# Nanobody substitutions against a DnaD domain protein

Target, a DnaD domain protein from the Terrabacteria group: MEWYEQPYFHHRDWILSHLEEFQLSEKEILLILVLDFFNEHSQLISLSQLSQKLGESESEVEKQLSSLLEKGYLEIRSSKTGPVFDLKGLFLHDRQEVEIKSDLFSIFDQNFNRPLSSTELQKLSDWQKKYDVKVILWALREALINEKVSFPYIETCILSAYADSVKLKEILEDQR

Starting nanobody (VHH): EVQLVESGGGLVQAGGSLRLSCVASGITEGIRSMAWYRQPPGNERDWVATIIRDYPAYADSVKGRFTVSRDNAKNTLYLQMNSLEPEDTATYYCWDFSRGIWGQGTLVTVSS

This is the structural model for those sequences.
Amino acid sequence: MEWYEQPYFHHRDWILSHLEEFQLSEKEILLILVLDFFNEHSQLISLSQLSQKLGESESEVEKQLSSLLEKGYLEIRSSKTGPVFDLKGLFLHDRQEVEIKSDLFSIFDQNFNRPLSSTELQKLSDWQKKYDVKVILWALREALINEKVSFPYIETCILSAYADSVKLKEILEDQR
Amino acid sequence: EVQLVESGGGLVQAGGSLRLSCVASGITEGIRSMAWYRQPPGNERDWVATIIRDYPAYADSVKGRFTVSRDNAKNTLYLQMNSLEPEDTATYYCWDFSRGIWGQGTLVTVSS
Repeated sequence: MEWYEQPYFHHRDWILSHLEEFQLSEKEILLILVLDFFNEHSQLISLSQLSQKLGESESEVEKQLSSLLEKGYLEIRSSKTGPVFDLKGLFLHDRQEVEIKSDLFSIFDQNFNRPLSSTELQKLSDWQKKYDVKVILWALREALINEKVSFPYIETCILSAYADSVKLKEILEDQR
Repeated sequence: EVQLVESGGGLVQAGGSLRLSCVASGITEGIRSMAWYRQPPGNERDWVATIIRDYPAYADSVKGRFTVSRDNAKNTLYLQMNSLEPEDTATYYCWDFSRGIWGQGTLVTVSS
């Protein structure tokens, strides 16, 4: 499961937080947001629905869809109910795929009070590969207790736990 | 009222070819964005191909073998199916993306 496929990942917050990274017109941005909304609700999409939502002709919507497909921000994939305009290309815009377990992502997302950046998501994925999830969650709790909720501080806490074998053993025995 | 009627299905030997047609009636501005689906016997309906303006897309199982196209003068969507396999046996439906409507279906049977 990809990082952007996690159950609690807020797609539209992420898209709006990263708009400057993409080559998108105002109309293309609105189309992306509407497609994401329809995909989230598993709705079969028609041009007349998109035209009505966007206040644009069907011809104009087709031009925008074709542009996003050509740019690689959208792809068409199979589903049981019809073709889906998948935003995979937008989330994987010339970056390595990031895989994060859903419960770990949810806990971090809830405690940061903002969307996580692409750099922060990559860091969390790297930690998941290098460190035990219990230690990562312990470090997040330490950051919350000390009111220093940041990735540099959390990493410092992780590293301090691995430098102290007694503390590490206590954390790994999962007392919370 | 817009209606979609598929034709061109039939029995064909493995390795053979068929060309399906989907004629749209009740349309004055032509067809532009359309798709093909298929329903294998006893199974759910699967997406096969889509064309958005001039941008075609295909399911992985048919890439390189099937080609979607249209003729706006005839309000007709085509599916050229080459190198047919028994797994391609299904009822094929066209879908009008603009209006959200299905055609009636045409049966394709591929014998081994």

The site spans a target helix bearing Glu62, Lys63 and Leu69, strands bearing Ile76, Pro83 and Phe85, and the stretch from Leu44 to Leu47. In the starting design, the binder's CDR1 meets Glu62, CDR2 lies across the helix and strands, and CDR3 reaches Leu47, while framework residues rest against the strands. Residues are numbered sequentially along each chain, without an antibody numbering scheme.

All structures and binding effects here are computed, not measured. Each trial is compared with the reference, meaning the best design up to that point.

## Trial 1: proline 56 to valine

If the binder's proline 56 is changed to valine, it will likely bind the target better. Neither residue makes a lasting contact with the target from this CDR2 position, but the pose shifts. Binder Tyr55 gains contact with target Ser66, binder Phe97 reaches target Pro83, and binder Ser98 forms a hydrogen bond to target Glu58. Binder Trp47 loses its packing along target Ile76 to Ser78.

Proline restricts the backbone, so replacing it may let the loop settle differently. Val56 is carried forward.

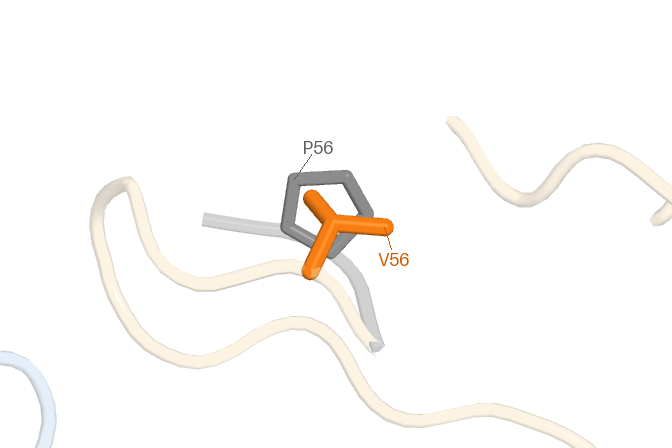
Proline 56 to valine, with the old binder laid onto the new pose, the old side chain gray and the new one orange; target residues, blue in close-ups, are too distant to appear here. The close-ups each come from a single predicted structure, whose polar contacts are dashed; the text counts only contacts that most of the models share.

## Trial 2: serine 33 to tyrosine

The predicted interface for serine 33 to tyrosine is far worse than that of the reference. Ser33, in CDR1, sits against target Glu62 and hydrogen-bonds to it. With tyrosine, the binder cannot be placed reliably, so there are no new contacts to compare. The ring plausibly does not fit where a small hydroxyl side chain does. Ser33 stays.

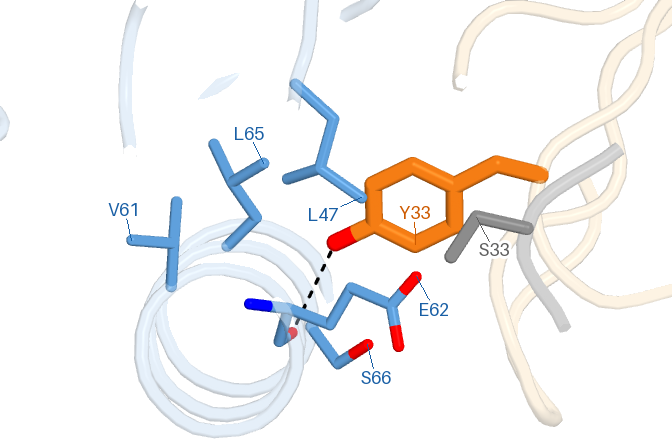
Serine 33 to tyrosine, with target Leu47, Val61, Glu62, Leu65 and Ser66.

## Trial 3: glycine 100 to alanine

Glycine 100 to alanine is flagged as probably tighter in predicted binding than the reference. Gly100, in CDR3, only grazes target Ser46, whereas alanine rests against it. A backbone hydrogen bond also appears between binder Arg45 and target Ser78.

The added methyl group may fill a small gap, and it may also steady the loop, since alanine is less flexible than glycine. Ala100 joins Val56 in the reference.

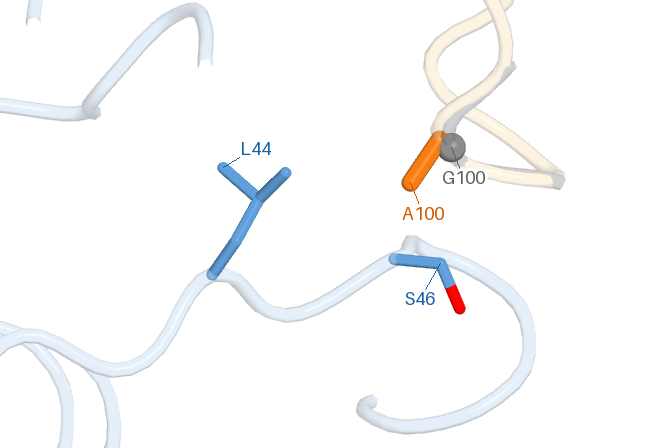
Glycine 100 to alanine, with target Leu44 and Ser46 and the old binder laid onto the new pose.

## Trial 4: isoleucine 52 to tyrosine

The isoleucine 52 to tyrosine variant is predicted to lose a great deal of affinity. Ile52, in CDR2, touches both Glu62 on the target's helix and Phe85 on a target strand. The tyrosine variant yields no trustworthy pose. A compact, branched side chain may suit this junction better than a long, rigid ring with a polar tip. Ile52 stays.

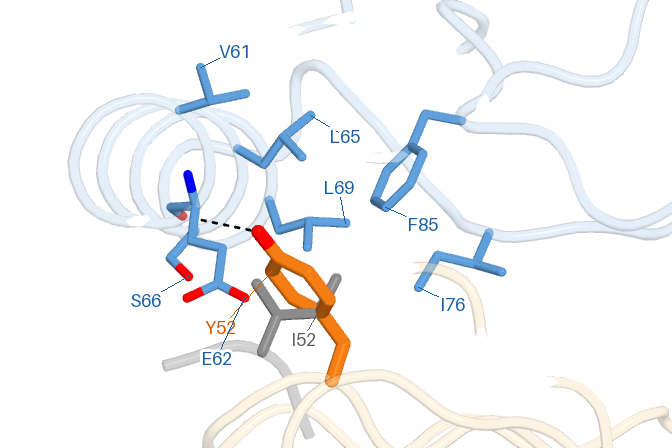
Isoleucine 52 to tyrosine, among target residues including Glu62, Leu65, Leu69 and Phe85.

## Trial 5: serine 33 to glutamine

If serine 33 is changed to glutamine, the binder is expected to bind worse. Glutamine keeps the hydrogen bond and packing with target Glu62 and also reaches target Leu47. However, binder Arg32 and Ile52 both stop packing against Glu62, and the bond from binder Arg45 to target Ser78 disappears.

The longer side chain seems to keep its own hydrogen bond at the expense of its neighbours' fit. The substitution is dropped.

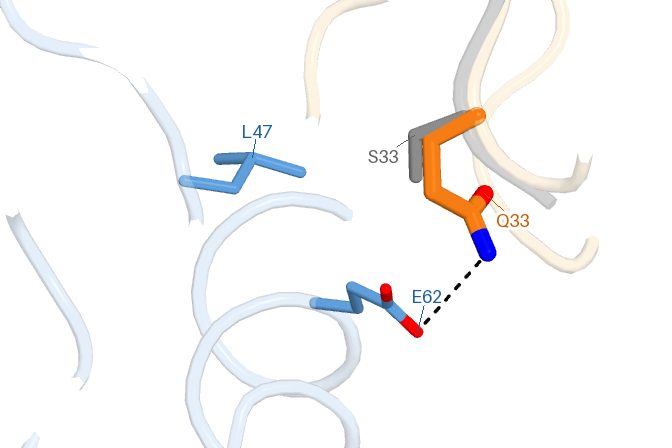
Serine 33 to glutamine, with target Leu47 and Glu62.

## Trial 6: serine 98 to tyrosine

The modelled interface for serine 98 to tyrosine is worse than that of the reference. Ser98, in CDR3, makes hydrogen bonds involving backbone with target Ser46 and Ser48, and another to target Glu58. Tyrosine keeps the Ser48 bond, adds a backbone bond to target Leu47 and lies against Leu47, Ser48 and Glu58, but gives up the bonds to Ser46 and Glu58.

Binder Glu29 also comes close to target Glu58, while binder Arg45 loses its bond to target Ser78 and binder Ile52 leaves target Glu62. Taking a hydrogen bond from a carboxylate and bringing a like charge near it probably outweighs the added packing. Ser98 stays.

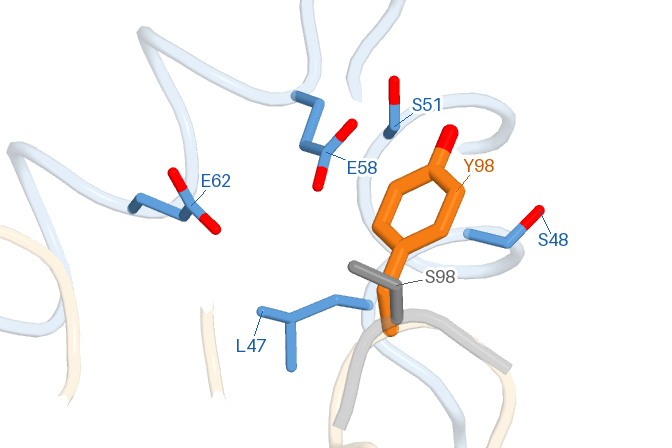
Serine 98 to tyrosine, with target Leu47, Ser48, Ser51, Glu58 and Glu62.

## Trial 7: tyrosine 55 to valine

Tyrosine 55 to valine is flagged as probably looser in predicted binding than the reference. Tyr55, in CDR2, lies along Ser66, Leu69 and Glu70 of the target's helix. Valine still touches Ser66 and Glu70 but misses Leu69.

Binder Ile52 picks up Leu69, and binder Trp47 replaces Phe97 against target Ile76. Meanwhile, binder Ser33 loses packing with target Glu62, and binder Ser98 loses its backbone bond to target Ser48. The ring's reach may help seat the whole binder. Tyr55 stays.

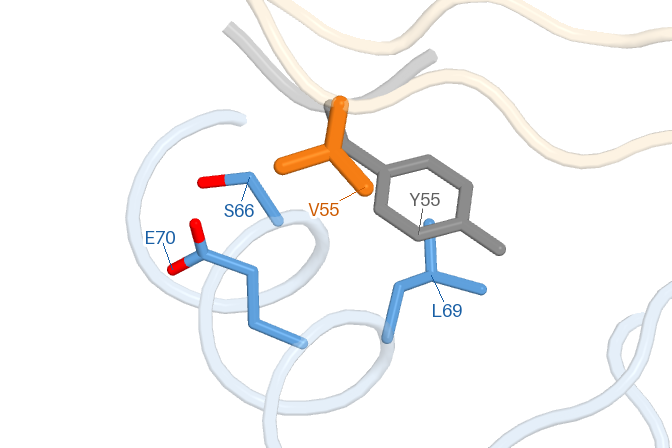
Tyrosine 55 to valine, with target Ser66, Leu69 and Glu70.

## Trial 8: alanine 100 to leucine

The alanine 100 to leucine variant is predicted to keep about the same affinity. Leucine extends the contact from target Ser46 to Leu44 and Ile45, and the pose shifts. Binder Trp47 gains target Ile76, and binder Ile52 trades target Glu62 for Leu69. Binder Trp95 leaves target Leu44, binder Arg45 loses its bond to target Ser78, and binder Glu29 approaches the like-charged target Glu58.

The gains and losses appear to cancel, and the reference keeps Ala100.

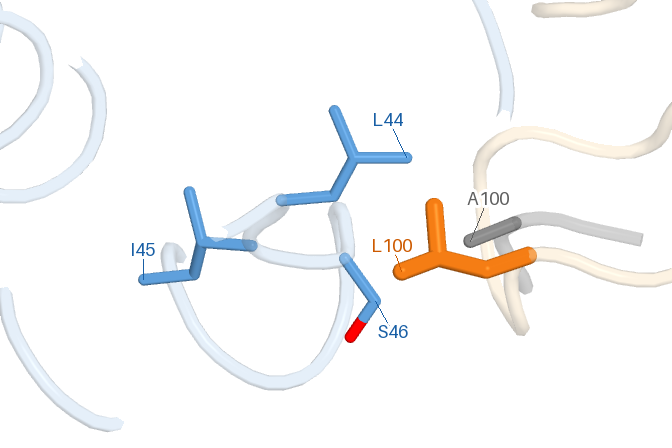
Alanine 100 to leucine, with target Leu44, Ile45 and Ser46.

## Trial 9: valine 56 to leucine

If valine 56 is changed to leucine, the binder is expected to bind much as before. In the reference, Val56 only brushes target Lys129, and leucine has no persistent partner. The bond between binder Arg45 and target Ser78 is lost at no evident cost.

This fits the idea that the earlier gain here comes from removing proline more than from any particular side-chain contact. Val56 stays.

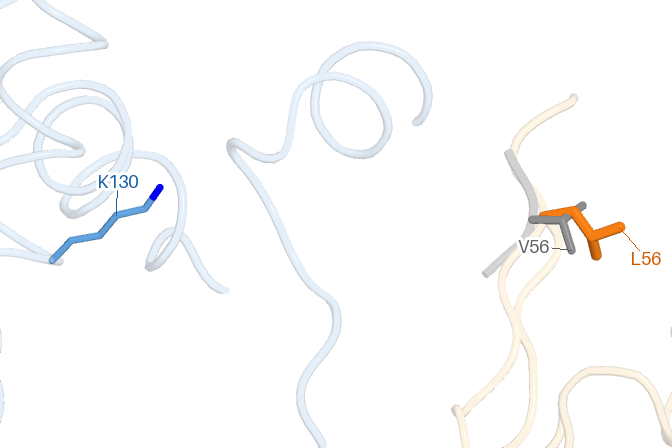
Valine 56 to leucine, with target Lys130.

## Trial 10: phenylalanine 97 to valine

The computed interface for phenylalanine 97 to valine is far worse than that of the reference. Phe97, in CDR3, pairs its backbone with that of target Leu47 and sets its ring among target Leu47, Ile76, Pro83 and Phe85. Valine keeps the backbone bond but reaches only Leu47.

Binder Trp47 and Ser98 gain contact with target Ile76 and Leu47 respectively, while binder Ser33 loses packing with target Glu62. Valine is probably too short to cover this hydrophobic patch, and it is not carried forward.

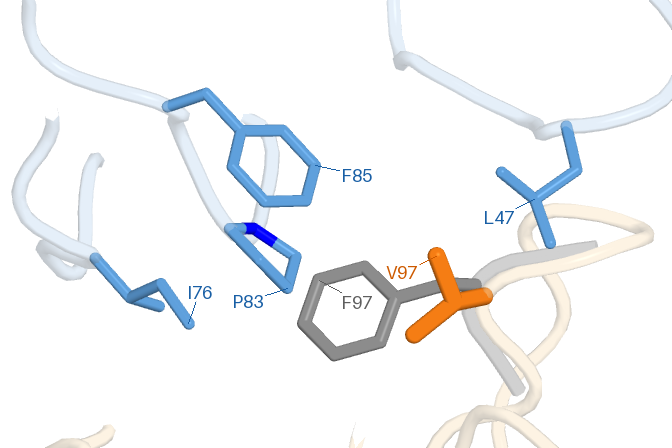
Phenylalanine 97 to valine, with target Leu47, Ile76, Pro83 and Phe85.

## Trial 11: isoleucine 52 to tryptophan

Isoleucine 52 to tryptophan is flagged as probably looser in modelled binding than the reference. Tryptophan retains the contacts with target Glu62 and Phe85, adds target Leu47 and Leu65, and hydrogen-bonds to target Ser66. Binder Arg53 gains a salt bridge to Glu62, and binder Trp102 a hydrogen bond to the backbone of target Thr81.

Against these gains, binder Arg32 and Ser33 lose packing with Glu62, and binder Thr50 leaves target Ile76. The bulky ring may displace neighbours whose fit matters more than the new contacts. Ile52 stays.

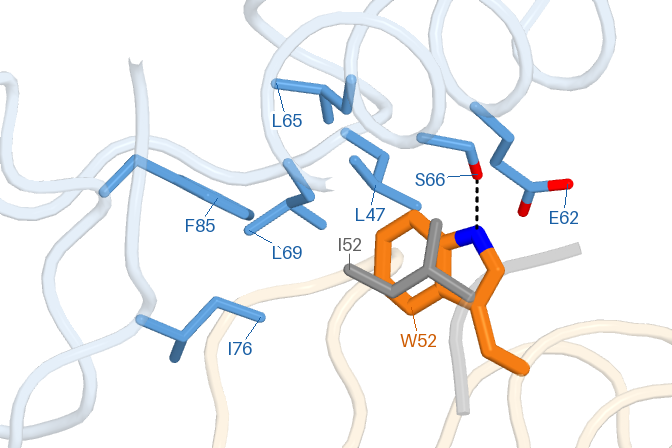
Isoleucine 52 to tryptophan, among target residues including Leu47, Glu62, Leu65, Ser66 and Phe85.

## Trial 12: serine 33 to lysine

The serine 33 to lysine variant is predicted to suffer a large loss of affinity. Lysine might seem a natural partner for target Glu62, but serine's contacts there vanish. The binder adopts a different pose, in which Lys33 forms salt bridges with target Glu70 and Asp109.

As with tyrosine and glutamine, the likely problem is too little room in the original pose, which a complementary charge does not solve. Ser33 stays.

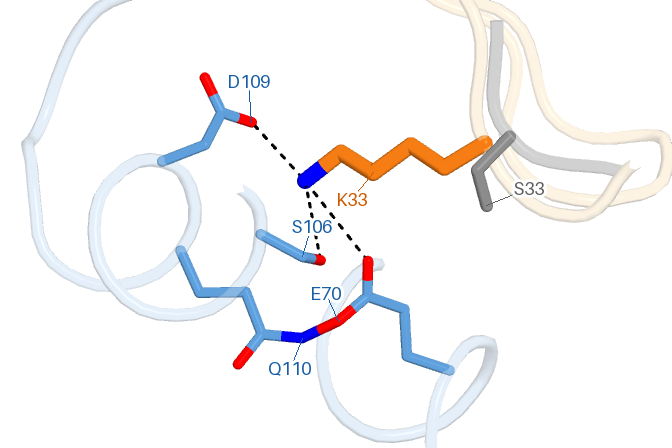
Serine 33 to lysine, with target Glu70, Ser106, Asp109 and Gln110 and the old binder laid onto the new pose.

## Trial 13: isoleucine 52 to histidine

If isoleucine 52 is changed to histidine, the binder is expected to bind far worse. Isoleucine bridges target Glu62 and Phe85, whereas histidine gives no dependable pose to inspect.

Histidine is smaller than tryptophan yet fares worse, so size alone cannot explain this position. All three replacements are flat rings with a polar group, which suggests a preference for isoleucine's branched, nonpolar shape. The reference is unchanged.

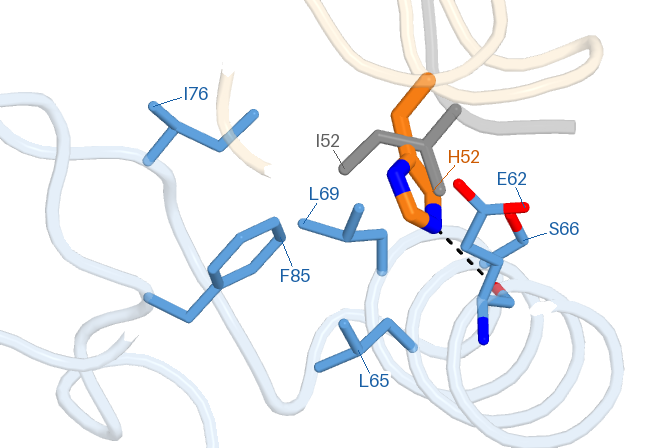
Isoleucine 52 to histidine, among target residues including Glu62, Leu65, Ser66 and Phe85.

## Trial 14: phenylalanine 97 to tyrosine

The predicted interface for phenylalanine 97 to tyrosine is better than that of the reference. Tyrosine keeps the backbone bond to target Leu47 and the packing against Leu47 and Phe85, though it no longer touches target Ile76 or Pro83. Binder Trp47 takes up Ile76, and binder Trp95 leaves target Leu44.

Together with the valine result, this suggests that an aromatic ring reaching Phe85 matters. The contacts do not explain tyrosine's advantage, as no hydrogen bond appears for its hydroxyl. Tyr97 is carried forward.

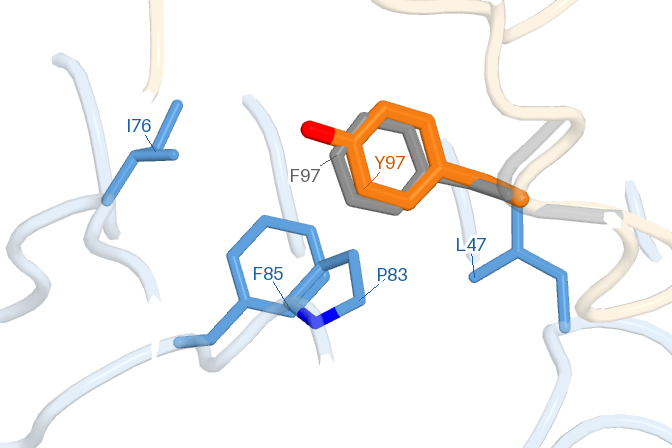
Phenylalanine 97 to tyrosine, with target Leu47, Ile76, Pro83 and Phe85.

## Trial 15: threonine 50 to aspartate

Threonine 50 to aspartate is flagged as probably looser in predicted binding than the reference. Both residues touch target Ile76 from CDR2. Binder Trp95 and Trp102 gain target Gly82, and binder Tyr97 gains target Pro83. In the binder's framework, however, Tyr37 loses its packing with target Ser78, Arg45 its bond to Ser78, and Trp47 its packing with Ile76.

A carboxylate is costly to strip of water and probably sits poorly against a hydrophobic side chain. Thr50 stays.

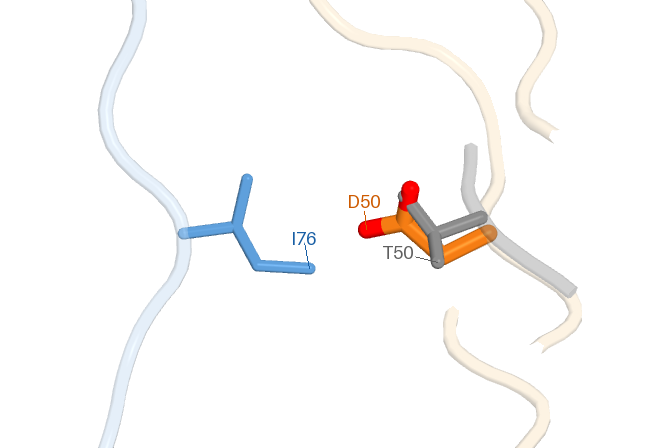
Threonine 50 to aspartate, with target Ile76.

## Trial 16: arginine 32 to lysine

The arginine 32 to lysine variant is predicted to keep roughly the same affinity. Arg32, in CDR1, rests against target Ser59 and Glu62 and forms a salt bridge with the latter. Lysine keeps only the packing with Glu62.

The salt bridge may contribute little, or a nearby positive charge may be enough. The reference keeps Arg32.

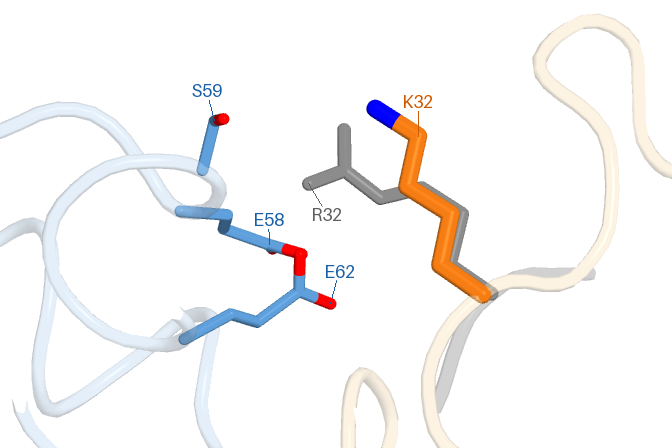
Arginine 32 to lysine, with target Glu58, Ser59 and Glu62.

## The resulting design

The best design combines proline 56 to valine, glycine 100 to alanine and phenylalanine 97 to tyrosine. It is predicted to bind far better than the starting nanobody, and its interface is modelled with confidence.

Final sequence: EVQLVESGGGLVQAGGSLRLSCVASGITEGIRSMAWYRQPPGNERDWVATIIRDYVAYADSVKGRFTVSRDNAKNTLYLQMNSLEPEDTATYYCWDYSRAIWGQGTLVTVSS

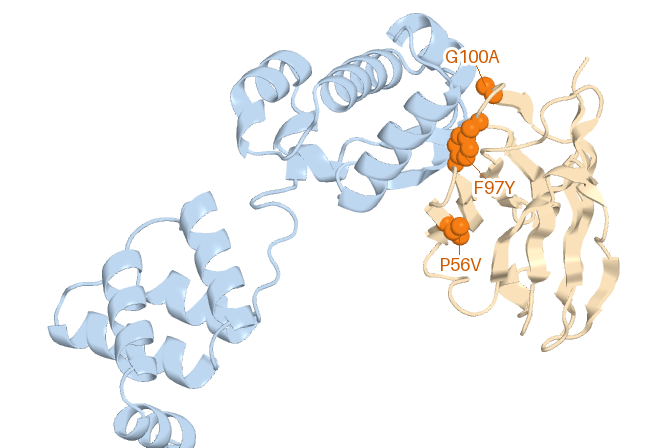
The whole final complex, with the target pale blue, the binder pale orange and the side chains that differ from the start as orange spheres.

## What this target wants from a binder

The predictions favor a CDR3 that hydrogen-bonds along target Ser46 to Ser48. Binder position 97 does best with an aromatic ring, preferably tyrosine, against target Leu47 and Phe85. Serine at binder position 98 supplies a hydrogen bond to target Glu58, and alanine is enough at 100.

Along the target's helix, they favor a small serine at binder position 33 for target Glu62, a branched, nonpolar isoleucine at 52, and tyrosine at 55 to reach target Leu69. Binder position 32 accepts arginine or lysine, and 56 accepts valine or leucine in place of proline. On the target's strands, they favor an uncharged threonine at binder position 50, alongside the framework contacts.

The substitutions to avoid are larger residues at binder positions 33 and 98, rings at 52, shortening to valine at 55 or 97, and a negative charge at 50. Extra contacts from a bigger side chain bring no predicted gain here when its neighbours lose their fit around target Glu62.